The surface that the binder covers on the DUF4275 domain-containing protein from Anaerobacillus spans strands, loops and helices. The strands mix acidic and aliphatic side chains, the adjoining loops add hydrophobic patches, and the helices near the C-terminus present aromatic rings among leucines and lysines.

Target sequence: MYKVSNITLIKKIDYCVWNVVFQMDGEQMEYTTDFLYLIKEKKWVFNSLITHELTSVVEGNQCIYCGENKIACFVASKDYQKIKTNVVKNKQFLKEVTDELRLPIEEISSDYLVVNNKAEWEKHAEENRFYGNLLRIKNKNM

The binder is a helical miniprotein of 64 residues, whose first helix lies across this surface.

Starting sequence: SDEIYERFYVAATIIRRVAARSETEEEARRLTRQVFREVGLEEFIPIDDEFDVAGHMREIKASQ

Computed backbone of the complex, before any changes:
């Protein structure tokens, strides 16, 4: 279960952040997560937030794992460690990352990034303008 | 931990992916509102151009 059947896309989406889109178990639904380089820690990590890819949702695909046609996938996010392992082991993924994108990926940590309190959010927002903008939206409406 | 910060983090993460995949700025803005609704943040949907997903799309494109 959760065998990666295709790597659809790998694209840079922010400074030191790449998005990967993939399919599993031969299904049409596309899944997505990010991998990013933590500059201060000098390591690559995957984001444990795995979601359905939005165009797959708009096209009407159903998820065989959670049974939904929506962005969030609670089953995939719960099983992120297994899914991440299958992605990073995938030969197509490794070939694209190393040969095409020439990313200096040495080892991808099992750690993941979670920001769930004010202090951590503010620290993250100082380092990333995109998250800083969203913090301002939150503060204006509270 | 505070649940609302986690929801905003989830929203921010998905919107960044939307910005990278959307073909038009209007599509990205519409999908951004959809993300806020799905994660339970409908009351926080930006009323004007406070959140510049279009600017982020342009930054990503310029860095490629």
């Amino acid at each position: 279960m959760y065998k990666v059947s295709n790597i659809t896309l790998i694209k840079k989406i922010d400074y030191c952040v790449w998005n990967v889109v993939f399919q599993m178990d031969g299904e049409q639904m596309e899944y997505t997560t990010d991998f990013l380089y933590l500059i201060k820690e000098k390591k690559w990590v995957f984001n444990s937030l795995i979601t359905h890819e939005l165009t797959s949702v708009v096209e009407g695909n159903q998820c065989i794992y959670c049974g939904e046609n929506k962005i969030a996938c609670f089953v995939a996010s719960k099983d992120y460690q297994k899914i991440k392992t299958n992605v990073v082991k995938n030969k197509q993924f490794l070939k694209e990352v190393t040969d095409e994108l020439r990313l200096p990926i040495e080892e991808i940590s099992s750690d993941y990034l979670v920001v769930n309190n004010k202090a951590e959010w503010e620290k993250h927002a100082e380092e990333n303008r995109f998250y800083g903008n969203l913090l301002r939206i939150k503060n204006k409406n509270m | 931990s505070d649940e609302i910060y986690e929801r905003f983090y989830v929203a921010a993460t998905i919107i960044r992916r939307v910005a990278a995949r959307s073909e038009t700025e209007e599509e990205a803005r519409r999908l951004t509102r959809q993300v806020f609704r799905e994660v339970g943040l409908e009351e926080f949907i930006p009323i004007d151009d406070e959140f510049d997903v279009a600017g982020h799309m342009r930054e990503i494109k310029a860095s490629q």

All structures and outcomes described here are predictions from a model, and none has been checked by experiment. Each variant edits the running best, initially the starting design, and is compared with it.

With V39N, predicted affinity falls sharply. The binder's V39, in helix 2, has no steady contact with the target, and the variant cannot be placed with confidence, so the contacts do not explain the loss. One possibility is that asparagine, polar and a poor helix former, unsettles the binder's own fold.

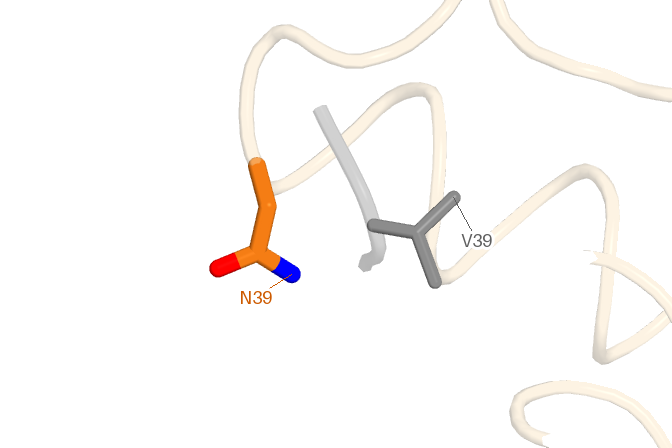
V39N laid onto the earlier pose, with the old side chain gray and the new one orange; target residues, blue in close-ups, are too distant to appear here. The close-ups each come from a single predicted structure, whose polar contacts are dashed; the text follows the consensus of the predictions, so the two can differ.

Y5T+E38V comes out behind in the prediction. The binder's Y5 lies against target N116, N117, K118, W121 and K138, while its E38 touches target K70 and I71 and hydrogen-bonds to the I71 backbone. No reliable pose emerges. Both replacements are shorter, and a valine side chain cannot hydrogen-bond, but this pair alone does not show which edit matters.

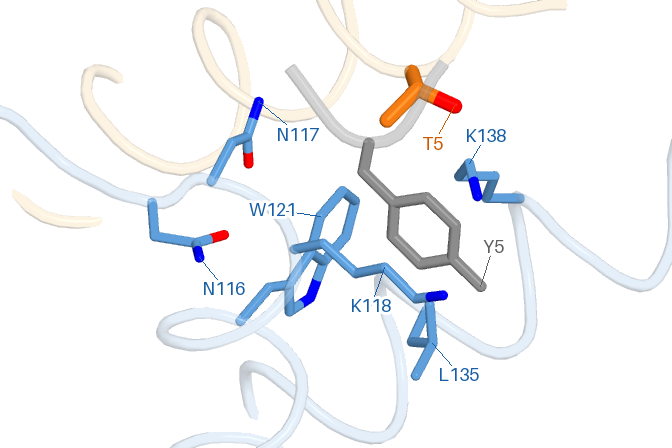
Y5T beside target N116, N117, K118, W121, L135 and K138.

R21S+E50L is strongly disfavored by the calculation. In the running best, binder R21 rests on target L9 and forms a salt bridge with target E53, and binder E50 pairs with target K140. Neutral replacements cannot keep either charge pair, which may be why the model finds no convincing complex.

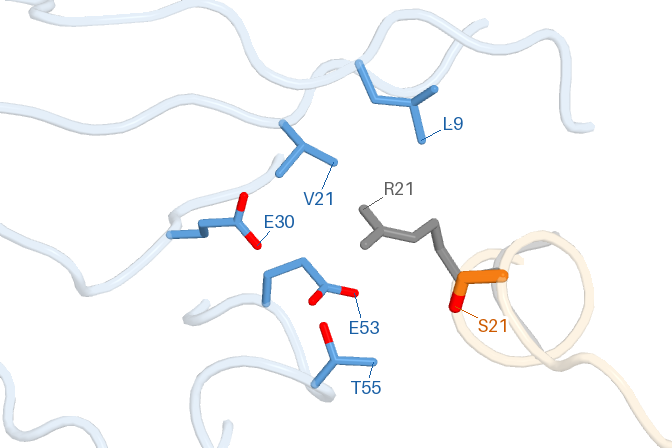
R21S laid onto the earlier pose, near target L9, E53 and T55.

Predicted affinity decreases steeply with R17E+V35Q. Binder R17 forms a salt bridge with target D34 and hydrogen-bonds to target T51 and the backbones of T32 and L49; binder V35 touches target I71. The variant's placement is uncertain. Glutamate would put a negative charge beside an acid and donate none of those bonds, while glutamine would make a hydrophobic contact polar. Either could contribute.

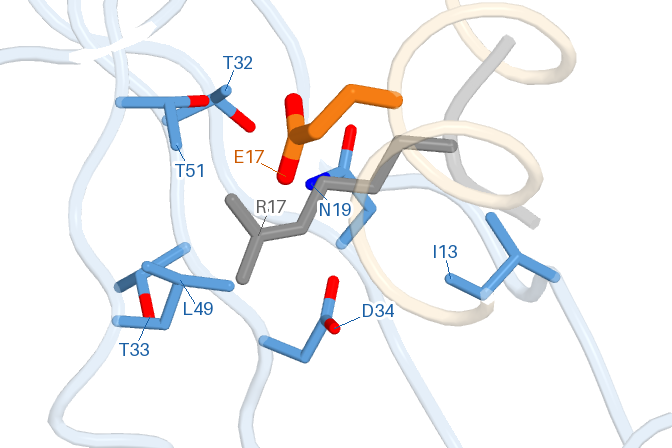
R17E laid onto the earlier pose, among target T32, D34, L49 and T51.

The variant I14Y+I15Y comes out far behind in the prediction. Binder I14 sits against target T51 and I71, and binder I15 against target F130. There is no trustworthy structure for the tyrosines, but their larger rings and polar tips may fit poorly where compact aliphatic groups lay.

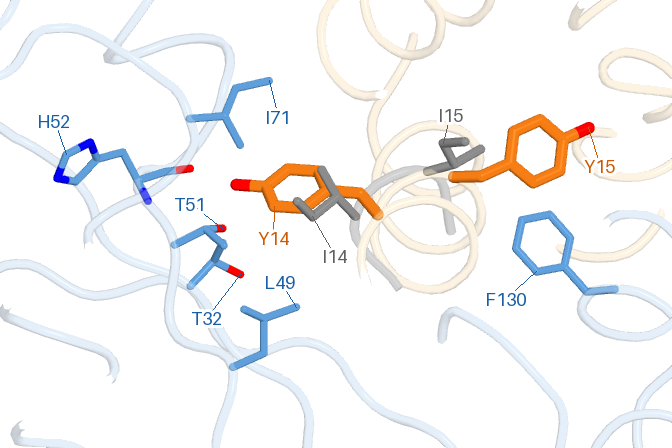
I14Y+I15Y laid onto the earlier pose, near target L49, T51, I71 and F130.

V35F lowers predicted affinity. The binder's valine meets I71 on a target loop, whereas the phenylalanine variant has no well-defined binding mode. Both side chains are nonpolar, so the result suggests that size and shape matter here as well as hydrophobicity.

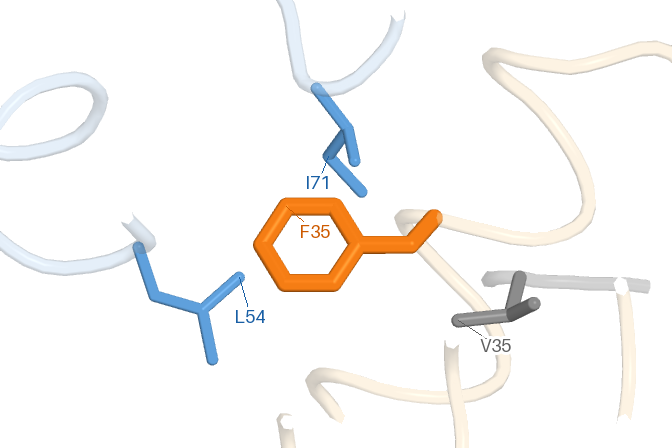
V35F beside target L54 and I71.

Y5T alone leaves predicted affinity about level, and the edit is not kept. The tyrosine's broad contact around target W121 shrinks to a glancing touch on target K138. Binder E6 also loses target N116, and binder F44 loses target K138 and M142. These contacts appear dispensable, which points to E38V, alone or in combination, as the likelier cause of the Y5T+E38V result.

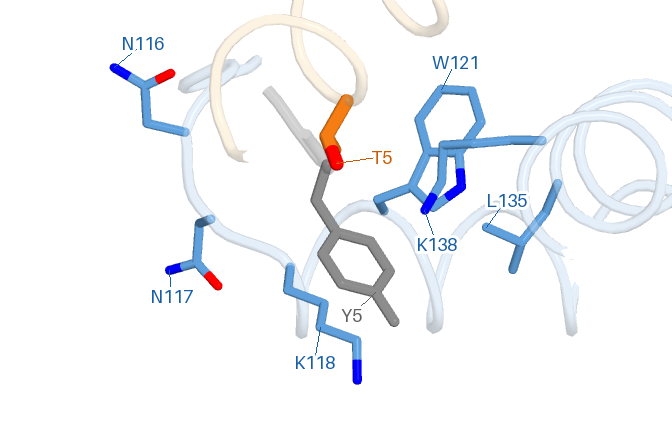
Y5T as a single edit, with target N116, K118, W121 and K138.

The calculation disfavors R16Q+L31D. Binder R16 lies among target I13, V17 and F130, forms salt bridges with target D14 and D34, and hydrogen-bonds to target Y131. Binder L31 covers target L54. The new contacts are unresolved, but glutamine gives up the charge that complements the acids, and aspartate brings a charge to a nonpolar contact. Their shares of the loss cannot be separated.

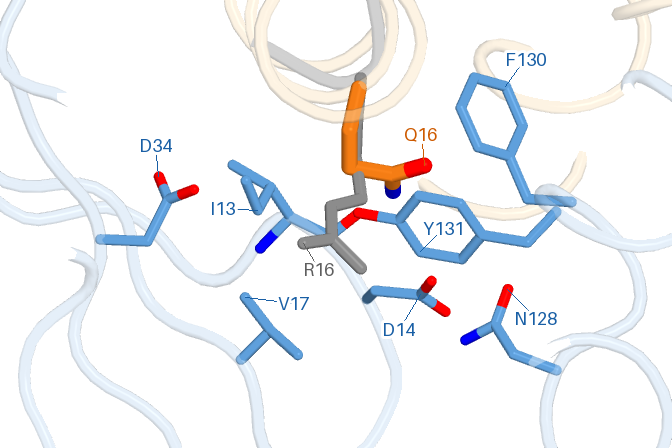
R16Q laid onto the earlier pose, among target D14, D34, F130 and Y131.

For F8Y+R17Y, predicted affinity falls a long way. Binder F8 lies against target W121 and K138, and binder R17 holds the polar network around target D34. The model does not settle on an arrangement for the variant. Tyrosine is unlikely to reproduce the arginine's bonds, and the added hydroxyl at position 8 may carry its own cost.

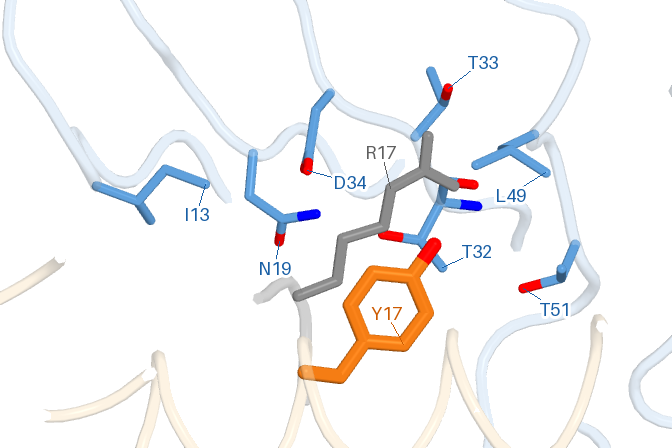
R17Y among target T32, T33, D34, L49 and T51.

Y5H+H56R comes out behind the running best in the prediction. The edits replace the binder rings that touch target W121 and F130, respectively, and leave the pose in doubt. Arginine at position 56 might be unwelcome near target R129, although the pair does not isolate that effect.

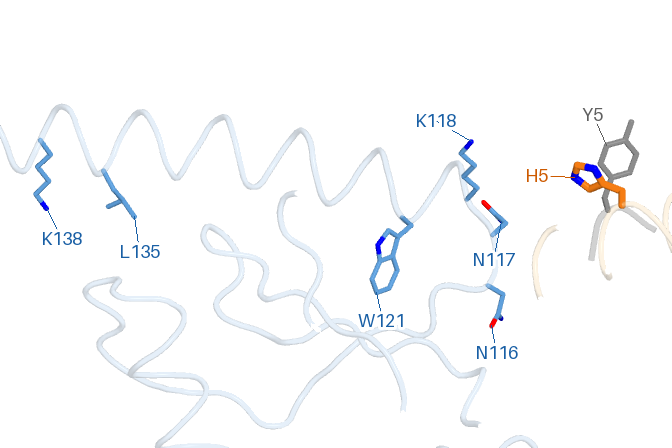
Y5H beside target N116, K118, W121 and K138.

With D2E+E38R, predicted affinity decreases. Binder D2 bonds to target N116 backbone to backbone, which glutamate could in principle also do. Binder E38 lies against target K70, so arginine would bring like charges together. Repulsion is plausible, but remains an inference without a dependable structure or a single-edit comparison.

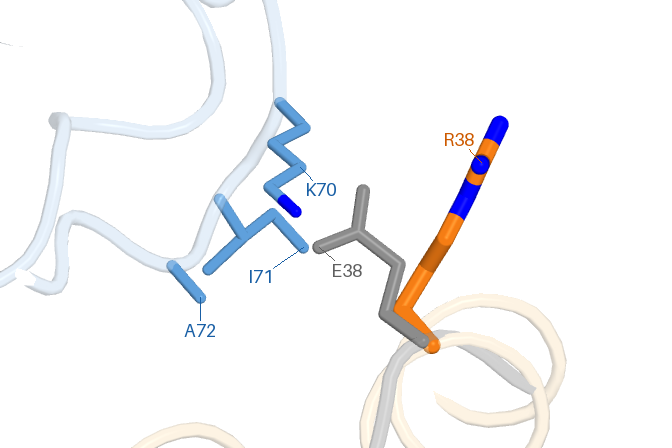
E38R laid onto the earlier pose, beside target K70, I71 and A72.

V35T+F44S is heavily disfavored by the calculation. Binder V35 contacts target I71, and the ring of binder F44 lies against target K138, N141 and M142. Both become small hydroxyl-bearing residues, and no clear docking remains. Lost hydrophobic packing, at the interface or within the binder, could account for this.

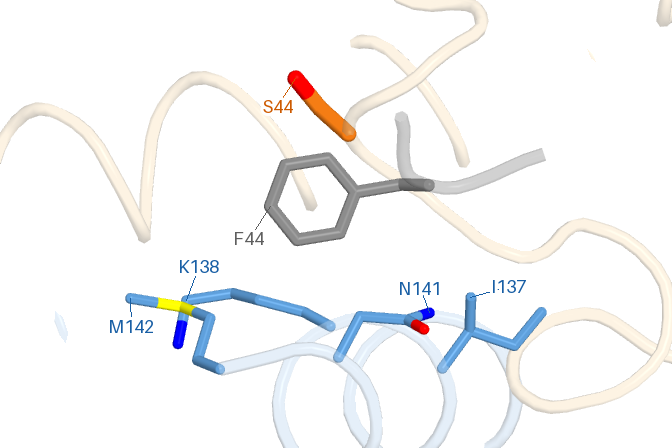
F44S laid onto the earlier pose, near target I137, K138, N141 and M142.

R17S+E50W brings a large fall in predicted affinity. The original binder residues form salt bridges with target D34 and K140, respectively. Where the variant would sit is unclear, but serine is probably too short to span the arginine's network, and tryptophan offers bulk in place of a complementary charge.

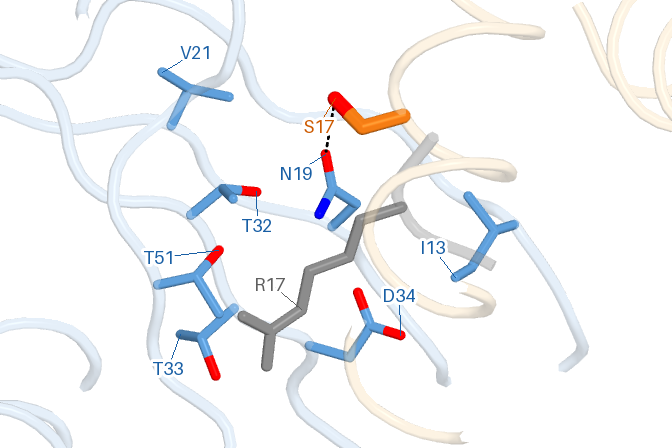
R17S among target T32, T33, D34 and T51.

Y5K comes out behind in the prediction. The binder's tyrosine lies by target K118 and K138, and the lysine variant cannot be positioned reliably. Since threonine is tolerated here, losing the ring seems an insufficient explanation; adding positive charge near the target's lysines is a likelier one.

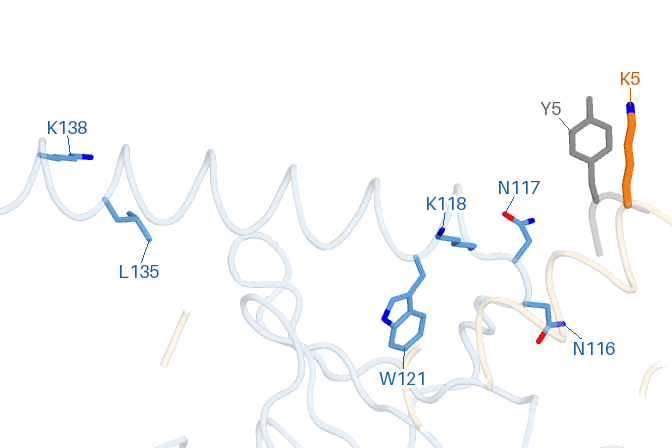
Y5K beside target K118, W121, L135 and K138.

Predicted affinity is essentially unchanged by D2H. The binder's backbone hydrogen bond to target N116 gives way to histidine packing against target N116 and N117. The exchange appears roughly even, and the starting design remains the running best.

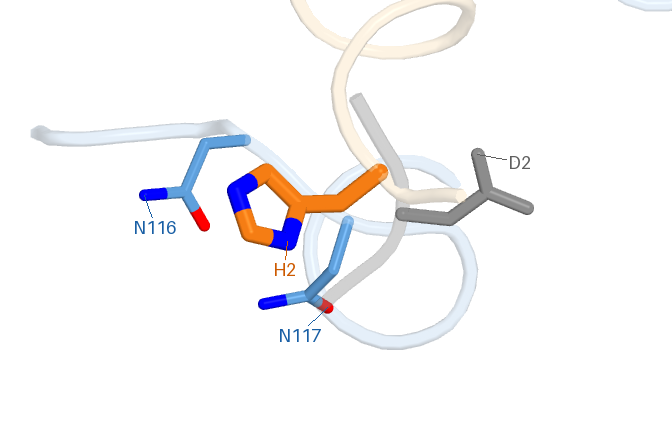
D2H beside target N116 and N117.

With D48L+S63L, predicted affinity rises. Binder S63 only grazes target K12, whereas L63 lies along target K12, I13 and D14. Position 48 has no steady target contact before or after. Elsewhere, binder Y5, I14 and I47 gain target L135, L49 and I137, respectively, while Y5 loses target N117 and binder F44 loses target K138 and N141. Leucine's fuller coverage of the strand is a plausible cause, though L48 could help through the binder's fold. Both edits are carried forward.

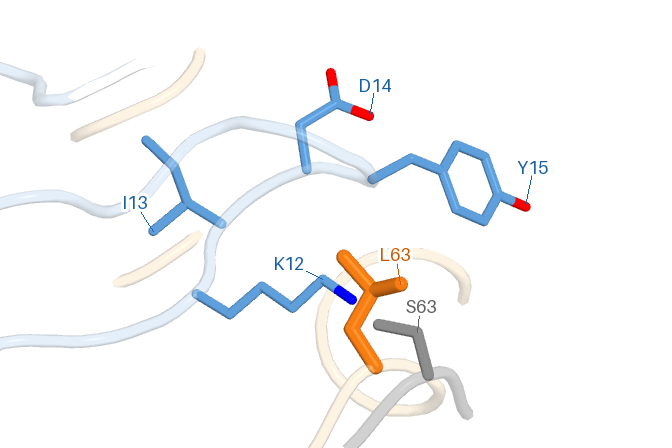
S63L beside target K12, I13, D14 and Y15.

F8A+I15L comes out far behind this running best in the prediction. Alanine removes the binder ring that meets target W121 and K138, and leucine changes the branching of the side chain against target F130. The resulting complex is poorly defined. Removing the ring is the larger chemical change, but either edit may be responsible.

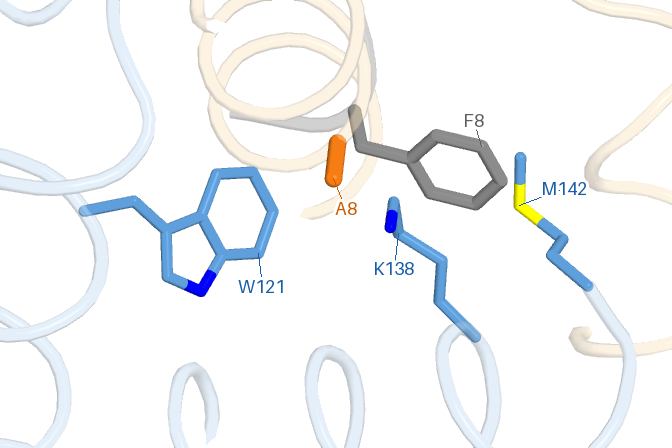
F8A laid onto the earlier pose, near target W121, K138 and M142.

With Y5W, predicted affinity increases greatly. In the running best, binder Y5 touches target K118, L135 and K138. Tryptophan keeps these, adds target N117 and W121, and makes a hydrogen bond to W121 through its backbone. Binder F8, Y9 and A12 also gain target L135, L113 and W121, respectively, although binder A12, I14 and V18 lose target Y131, T51 and L54. The broad, uncharged indole seems to fill this site in a way that tyrosine, about equal to threonine, does not. The edit is kept.

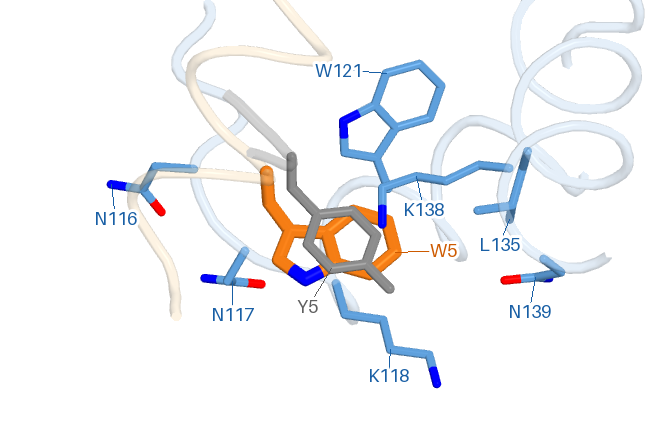
Y5W among target N117, K118, W121, L135 and K138.

The calculation strongly disfavors F8Y+F51W. Binder F8 now nestles among target W121, L134, L135 and K138, and binder F51 among target F130, N133, L134 and I137. The variant yields no credible pose. These largely nonpolar sites may have little room for a hydroxyl or a larger ring, though neither edit is tested alone.

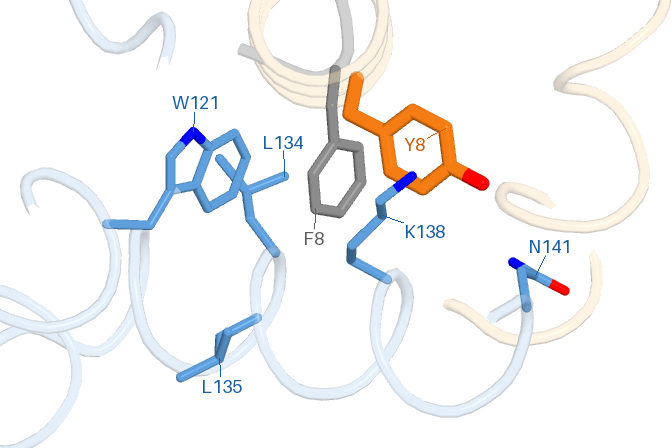
F8Y among target W121, L134, L135, K138 and N141.

The best design overall carries Y5W+D48L+S63L. It comes out far ahead of the starting design in the prediction, and its interface is modelled with confidence.

Final sequence: SDEIWERFYVAATIIRRVAARSETEEEARRLTRQVFREVGLEEFIPILDEFDVAGHMREIKALQ

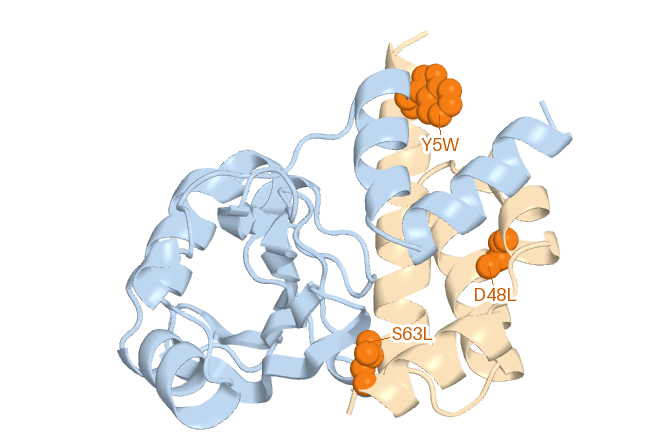
The final complex, with the target pale blue, the binder pale orange and the side chains of Y5W+D48L+S63L as orange spheres.

Against this target, the predictions favor a first helix with an aromatic end and a cationic stretch. Binder W5, F8 and Y9 gather around target W121, with tryptophan at position 5 the clearest single gain. Binder R16, R17 and R21 meet target D14, D34 and E53. Around that helix, the favored design places compact aliphatic residues at binder positions 15, 31, 35 and 39, the last now touching target F74. It also sets F51 against the target's hydrophobic helix face, E38 and E50 near target K70 and K140, and L63 along the strand bearing target K12.

Single edits indicate that the calculation disfavors lysine at binder position 5, phenylalanine at 35 and asparagine at 39. Paired edits argue, with less certainty about each position, against removing the salt bridges, replacing the binder's F8, F44 or F51, or enlarging its I14 and I15. The predictions favor added hydrophobic bulk only at selected sites, with the complementary charges left in place.